Client: The target is FlbT, a flagellar biosynthesis repressor from Rhodospirillales, possibly just one domain of it. The site spans strand, loop and helix residues, and the binder is a nanobody.

Target sequence: MALKIKLKPHEKAIINGAVIQNGPRATEFIVKNFAQILREPEVMQQEDATTPAKRTYFAAQLMLLDPDNAEAYKARFQSLLDDLAQALTNKEMLGKLTAAAGAVAQDNYYQALRQIRDVIDYEQVLLEHPPVDADRTPPPGEAD

Starting nanobody: AVQLQASGGGFVQPGGSLRLSCAASGFTSNTNNMNWFRQAPGKEREFVSEIDWEDGDTYYADSVKGRFTISRDNSKNTVYLQMNSLRAEDTATYYCAKEKPIFPLSFLGRYWGQGTQVTVSS

Folding the sequences together gives this model.
Amino acid sequence: MALKIKLKPHEKAIINGAVIQNGPRATEFIVKNFAQILREPEVMQQEDATTPAKRTYFAAQLMLLDPDNAEAYKARFQSLLDDLAQALTNKEMLGKLTAAAGAVAQDNYYQALRQIRDVIDYEQVLLEHPPVDADRTPPPGEAD
Amino acid sequence: AVQLQASGGGFVQPGGSLRLSCAASGFTSNTNNMNWFRQAPGKEREFVSEIDWEDGDTYYADSVKGRFTISRDNSKNTVYLQMNSLRAEDTATYYCAKEKPIFPLSFLGRYWGQGTQVTVSS
Repeated sequence: MALKIKLKPHEKAIINGAVIQNGPRATEFIVKNFAQILREPEVMQQEDATTPAKRTYFAAQLMLLDPDNAEAYKARFQSLLDDLAQALTNKEMLGKLTAAAGAVAQDNYYQALRQIRDVIDYEQVLLEHPPVDADRTPPPGEAD
Repeated sequence: AVQLQASGGGFVQPGGSLRLSCAASGFTSNTNNMNWFRQAPGKEREFVSEIDWEDGDTYYADSVKGRFTISRDNSKNTVYLQMNSLRAEDTATYYCAKEKPIFPLSFLGRYWGQGTQVTVSS
């Protein structure tokens, strides 16, 4: 699968475990066959993986970045994905989680990350505009 | 706890100069590269300059080449950005950053400072 890669000045990417860094100008190139690729803006840092969808993304990212340990990461990814799917009711988002699982089964970790990114964006909208919920906050505990 | 404290921003007229500084503390290694980025309101953060800590090589975005100079003081763990011939389009919040270790190759990232405002009034 051919992939066009655009890099901003000084921006980094990971290609099959190698870290490359662009020069002083924006550049484009085409990767003409399959490679495990992640661009610097797509990398999630561990400290930012603070929501269910972000933790699922981070687990999938580890399979791309550290393939020698991919089997252990797959188990964690599946557990996080299952928990996230139980928390969601949106059919389109559930479909994206199913697609992400399928992509991981084919070792296409970049495609899994793309699917989970859409779920992260959806999750962010929910967090910024939470639905009004009759029982979302239990009463404070009474110290008796 | 790692910290990057940027300072030296302010208001300046076009053609003027400012010198930013960024003091790093709490790091156990001084071999990671340090950078300056900037972000104007409503725009993406963009690369400005970098200094390679090991060999001292410097890198600049084309938009600032010849006007900005990055330098360092190893004894103070501090980087500087000398900004000359400032233009209205240089108005932004300027952030210093320090690269996280690449080994193992699992996490590209930077530690970020708070930022310092540079305003160039036309």

How do they meet?

Consultant: Every structure and outcome here comes from computation, not experiment. With each chain numbered sequentially, the binder's Phe47, Glu50 and Tyr59 surround the target's His10, and its framework Glu44 and Asp62 meet target Lys8 and Arg25. In the binder's CDR3 loop, Glu99, Lys100 and Arg110 form salt bridges with target Lys12, Glu47 and Glu40, respectively, while Leu108 lies against target Lys12, Ile14 and Val19.

Client: The first step makes P101A and L105N in CDR3, where neither original residue keeps hold of the target. What happens?

Consultant: The calculation is indifferent, so the starting design remains the running best. The pose shifts, but neither new side chain finds a steady partner, which may explain the tie.

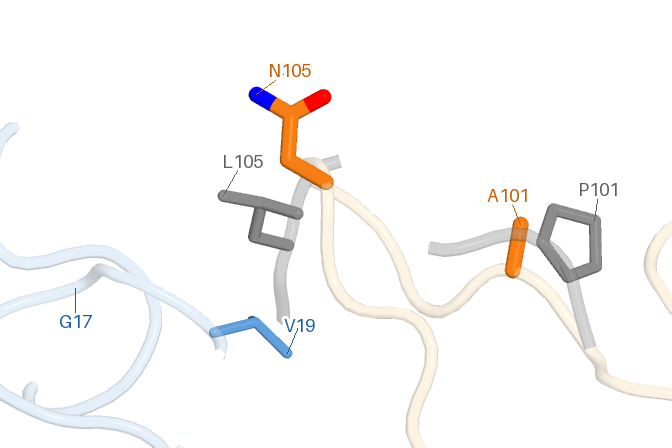
P101A and L105N with target Gly17 and Val19; close-ups show old side chains in gray, new ones in orange and target residues in blue. Each close-up shows one of several predicted models, with close polar atoms joined by dashes; the text follows the consensus of the predictions, so the two can differ.

Client: What about F107S with L108T? Binder Phe107 grazes target Gln45, and Leu108 rests on target Lys12, Ile14 and Val19.

Consultant: The pair is strongly disfavored by the calculation and is dropped. No reliable binding arrangement emerges. Losing hydrophobic bulk is a plausible cause, though this step cannot separate the two mutations.

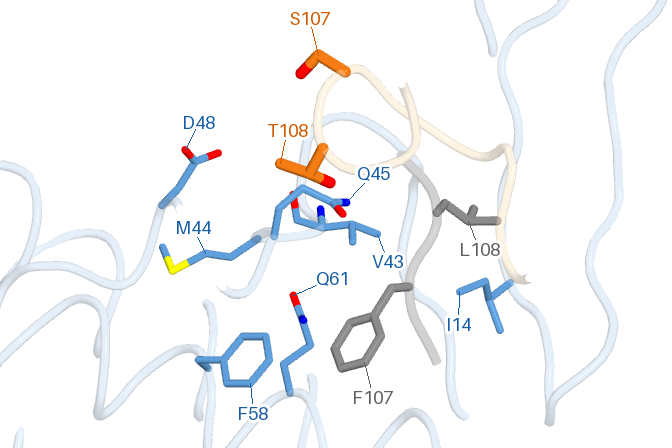
F107S and L108T laid onto the earlier pose, near target Ile14, Val43, Gln45 and Phe58.

Client: And L105N with G109T? Binder Leu105 has no lasting contact, and Gly109 just brushes target Gln45.

Consultant: Together they are expected to reduce affinity, so neither is kept. The binder's placement becomes uncertain. Since L105N appeared in a neutral pair earlier, suspicion falls on losing glycine's backbone freedom, but G109T is not isolated.

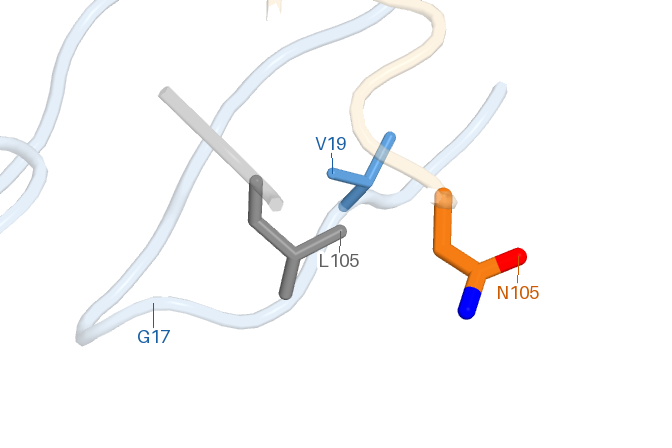
L105N laid onto the earlier pose, with target Gly17 and Val19.

Client: Next come I102H and R110E. Binder Ile102 skims target Val19, while Arg110 pairs with target Glu40 but sits near the target's positive Lys12.

Consultant: This combination is disfavored and set aside, with no trustworthy pose to inspect. Reversing the charge might relieve repulsion from Lys12 only to create it with Glu40. The more polar histidine could also contribute.

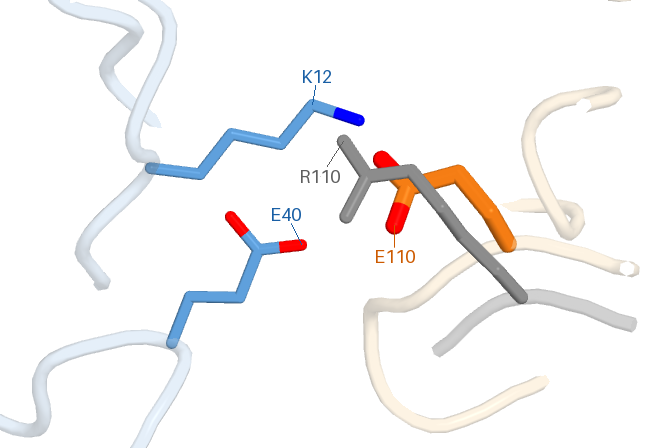
R110E with target Lys12 and Glu40.

Client: How does L108S fare alone, replacing the leucine that covers target Lys12, Ile14 and Val19?

Consultant: It is expected to reduce affinity sharply, and leucine stays. The complex cannot be modelled with confidence. Serine is probably too small and polar to cover Ile14, Val19 and the carbon stem of Lys12.

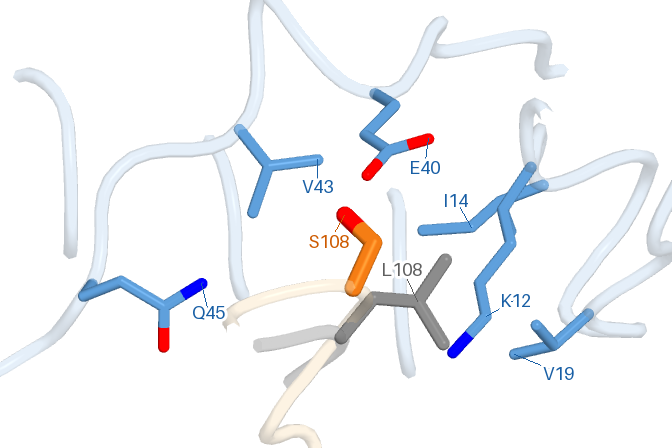
L108S with target Lys12, Ile14, Val19 and Val43.

Client: What if the same leucine, over the same target residues, changes through L108Y?

Consultant: Tyrosine is disfavored too, though less severely, and is not adopted. Again the pose is unsettled. Its ring may supply some nonpolar surface while fitting the space poorly.

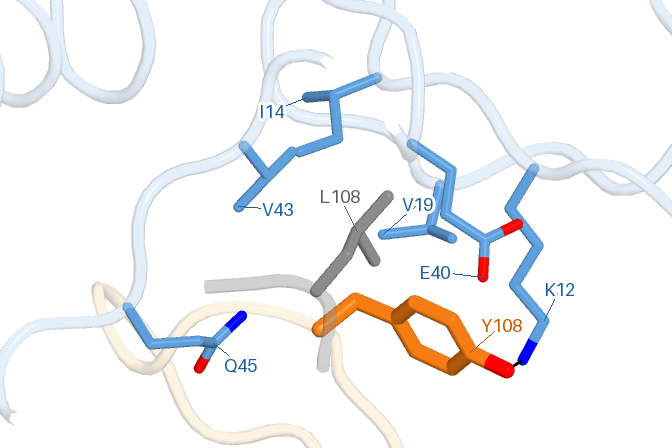
L108Y with target Lys12, Ile14, Val19 and Val43.

Client: Then there is S106I, at a CDR3 serine without a steady target partner.

Consultant: That mutation is favored by the calculation and gives the new running best. Ile106 settles against target Ile14, and the pose shifts. The binder's Ile102 now reaches target Val43 and Leu65, and its Phe103 also meets Leu65. The added hydrophobic side chain seems to help the loop span the target's strand and helix surfaces, so the benefit may extend well beyond the mutated residue.

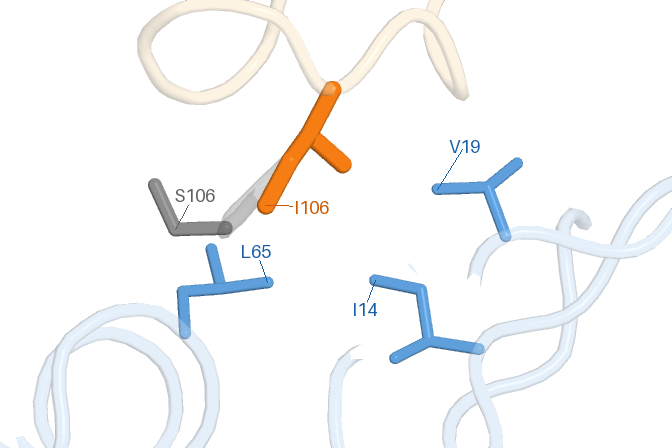
S106I, with the old binder laid onto the new pose, near target Ile14, Val19 and Leu65.

Client: On that design, what does L108N do? The leucine now touches target Lys12, Ala13, Ile14, Val19 and Val43.

Consultant: A large reduction in affinity is expected, leaving the running best unchanged. No dependable pose is found. Asparagine is close to leucine in size, which suggests that its polar amide is the trouble on this largely nonpolar patch.

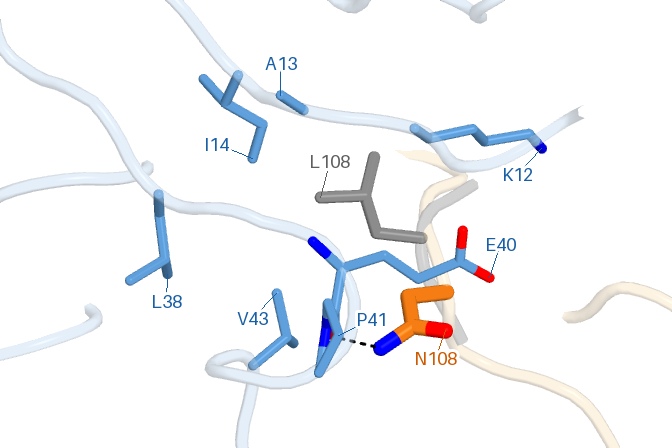
L108N with target Lys12, Ala13, Ile14 and Val43.

Client: How about F103L? Binder Phe103 lies against target Leu65 and Asp66.

Consultant: It is expected to enhance affinity and is carried forward. Leu103 contacts target Leu62 and Asp66. Binder Ile102 gains target Phe58, while Leu108 gains target Leu65 and a backbone hydrogen bond to Gln45. In exchange, binder Lys100 loses a hydrogen bond to target Gln45, and Ile102 and Ile106 leave target Val43 and Ile14, respectively. Perhaps a smaller, still hydrophobic side chain lets the loop sit better along the helix.

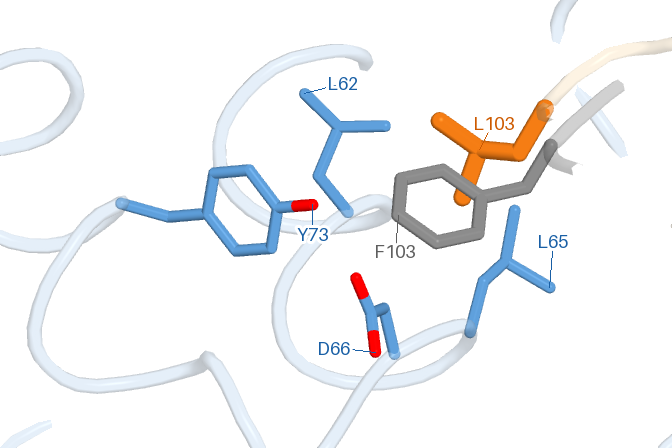
F103L with target Leu62, Leu65, Asp66 and Tyr73.

Client: K100N replaces the binder lysine that forms a salt bridge with target Glu47. What follows?

Consultant: The calculation strongly disfavors it, so lysine is retained. Asn100 hydrogen-bonds to target Gln45 and Glu47, and binder Ile102 and Ile106 pick up contacts, but Leu108 loses target Leu65 and its backbone bond to Gln45. Neutral hydrogen bonds apparently cannot stand in for the charge pair.

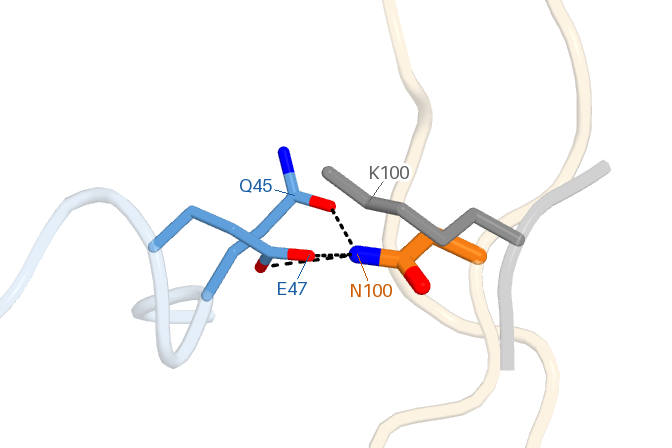
K100N with target Gln45 and Glu47.

Client: And N30S, at a CDR1 asparagine with no persistent target contact?

Consultant: Predicted affinity is about the same, and the mutation is not kept. Serine finds no partner either, consistent with a position outside the interface.

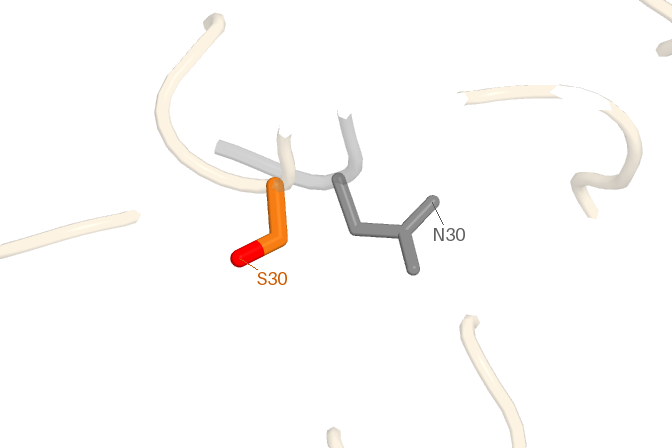
N30S, with no target residue close enough to draw.

Client: Now P101E with F107P. Binder Pro101 has no steady contact, while the backbone of Phe107 hydrogen-bonds to target Lys12.

Consultant: The pair is favored and joins the running best. Pro107 preserves the backbone bond and adds contact with target Val19, whereas Glu101 has no regular partner. Binder Lys100 regains its bond to target Gln45, and Leu103 and Ile106 take over target Leu65 from Leu108. Proline may stiffen the loop in a useful shape, but neither mutation can be credited alone.

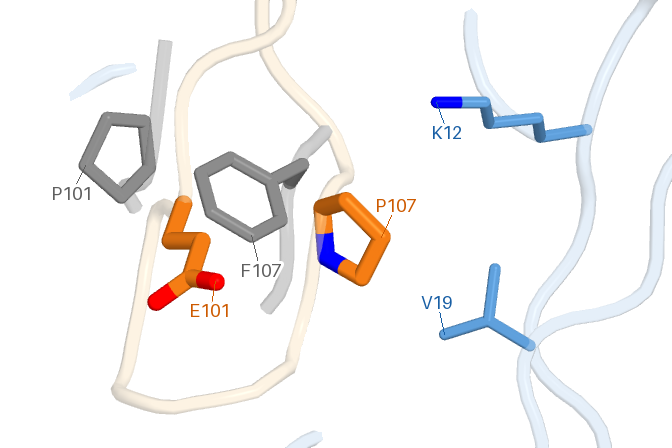
P101E and F107P with target Lys12 and Val19.

Client: What does K100N do in this setting, where the lysine engages both target Gln45 and Glu47?

Consultant: Once more it is expected to reduce affinity greatly, and it is discarded. Asn100 bonds only to Gln45. Binder Arg110 replaces Leu108 in making a backbone bond to that same target residue, and some packing is gained. Both K100N variants lack the Glu47 salt bridge, which points to the positive charge as the important feature.

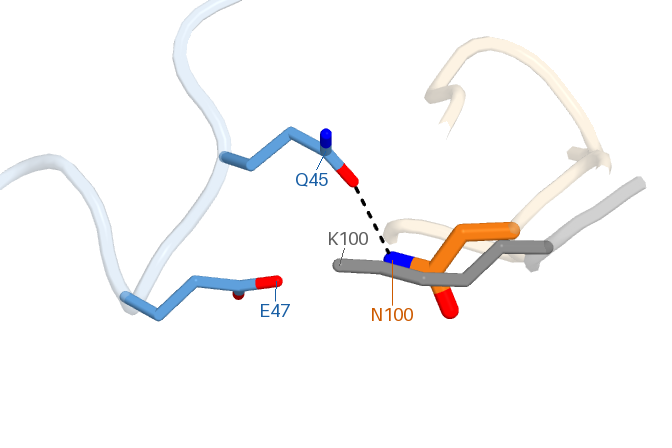
K100N with target Gln45 and Glu47.

Client: What about L103D? That binder leucine sits against target Leu62 and Leu65.

Consultant: Aspartate is heavily disfavored, and the running best stands. Asp103 holds no steady contact and the pose moves. Despite new contacts elsewhere, binder Ile102 and Ile106 lose target Leu65, and Pro107 loses its bond to target Lys12. A carboxylate probably suits neither the target's leucines nor its nearby Asp66.

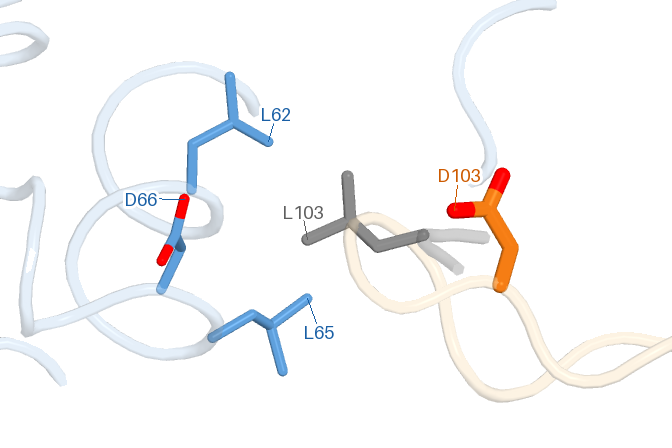
L103D with target Leu62, Leu65 and Asp66.

Client: Consider K100S with L108N. Binder Lys100 engages target Gln45 and Glu47. Leu108 covers target Lys12, Ile14, Val19 and Val43, with a backbone bond to Gln45.

Consultant: Expected affinity falls steeply, so both are rejected. The binder has no convincing placement. This step cannot apportion the loss, but L108N alone was already costly, as was removing the lysine's charge.

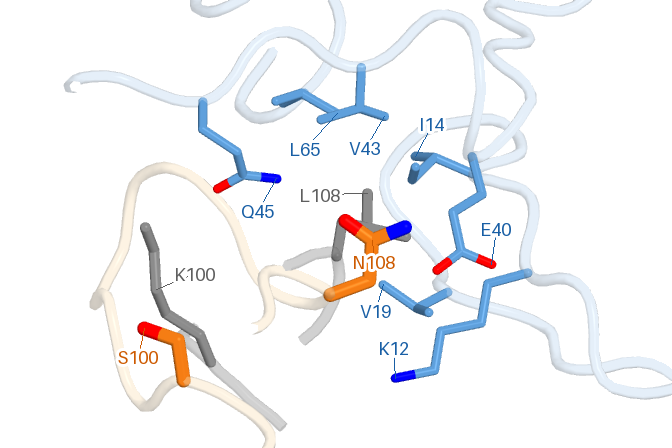
K100S and L108N with target Lys12, Ile14, Val19, Val43 and Gln45.

Client: And W53P, at a CDR2 tryptophan that makes no stable contact with the target?

Consultant: It is neither favored nor disfavored, and tryptophan remains. Proline also stays unengaged, probably why such a different residue makes so little difference.

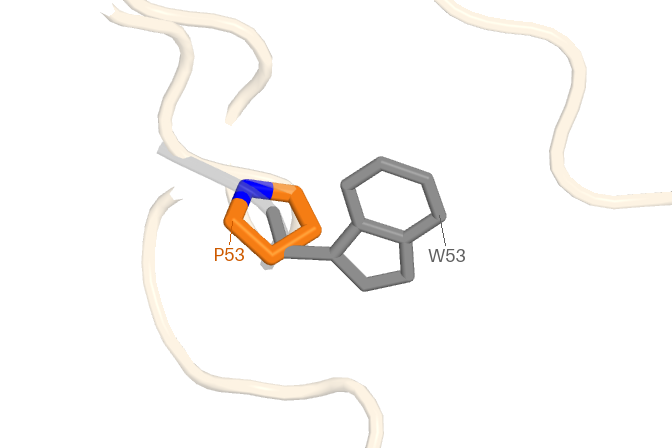
W53P, with no target residue close enough to draw.

Client: Which design comes out best overall?

Consultant: The one carrying P101E, F103L, S106I and F107P, all in CDR3. The calculation favors it far above the start, and its interface is confidently predicted.

Final sequence: AVQLQASGGGFVQPGGSLRLSCAASGFTSNTNNMNWFRQAPGKEREFVSEIDWEDGDTYYADSVKGRFTISRDNSKNTVYLQMNSLRAEDTATYYCAKEKEILPLIPLGRYWGQGTQVTVSS

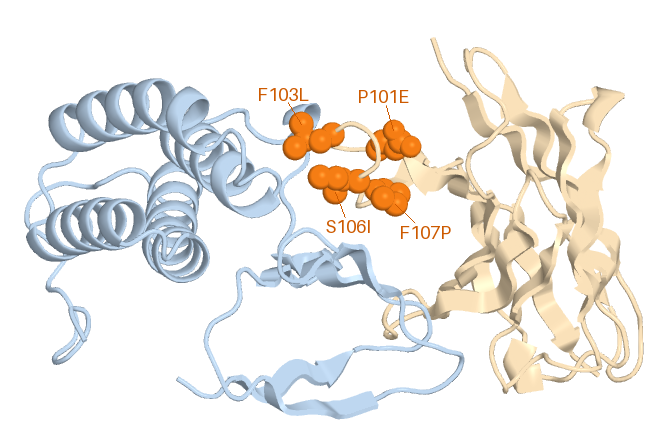
The whole final complex, with the target pale blue, the binder pale orange and side chains that differ from the start as orange spheres.

Client: So what does this target want from a binder?

Consultant: The predictions favor a hydrophobic CDR3 bridging the target's strand and helix surfaces. Binder Leu108 covers target Lys12, Ile14, Val19 and Val43, and is preferred to every replacement tried. Binder Ile106 links target Ile14 and Leu65, Leu103 meets target Leu62 and Leu65, and Ile102 reaches target Gln45, Phe58 and Leu65. Binder Pro107 fits against target Val19, though its benefit is seen only alongside Glu101.

Beside that core, the predictions favor a positive lysine at binder position 100, facing target Glu47. The design also keeps salt bridges from its Glu44, Glu99 and Arg110 to target Lys8, Lys12 and Glu40, has another from its Asp62 to target Arg25, and retains the cluster around target His10. No step tests those individually.

The changes to avoid are polar residues or a bulky tyrosine at binder position 108, a negative charge at 103, and loss of the charge at 100. The mutations tried at positions 30 and 53, away from the target, bring no predicted gain.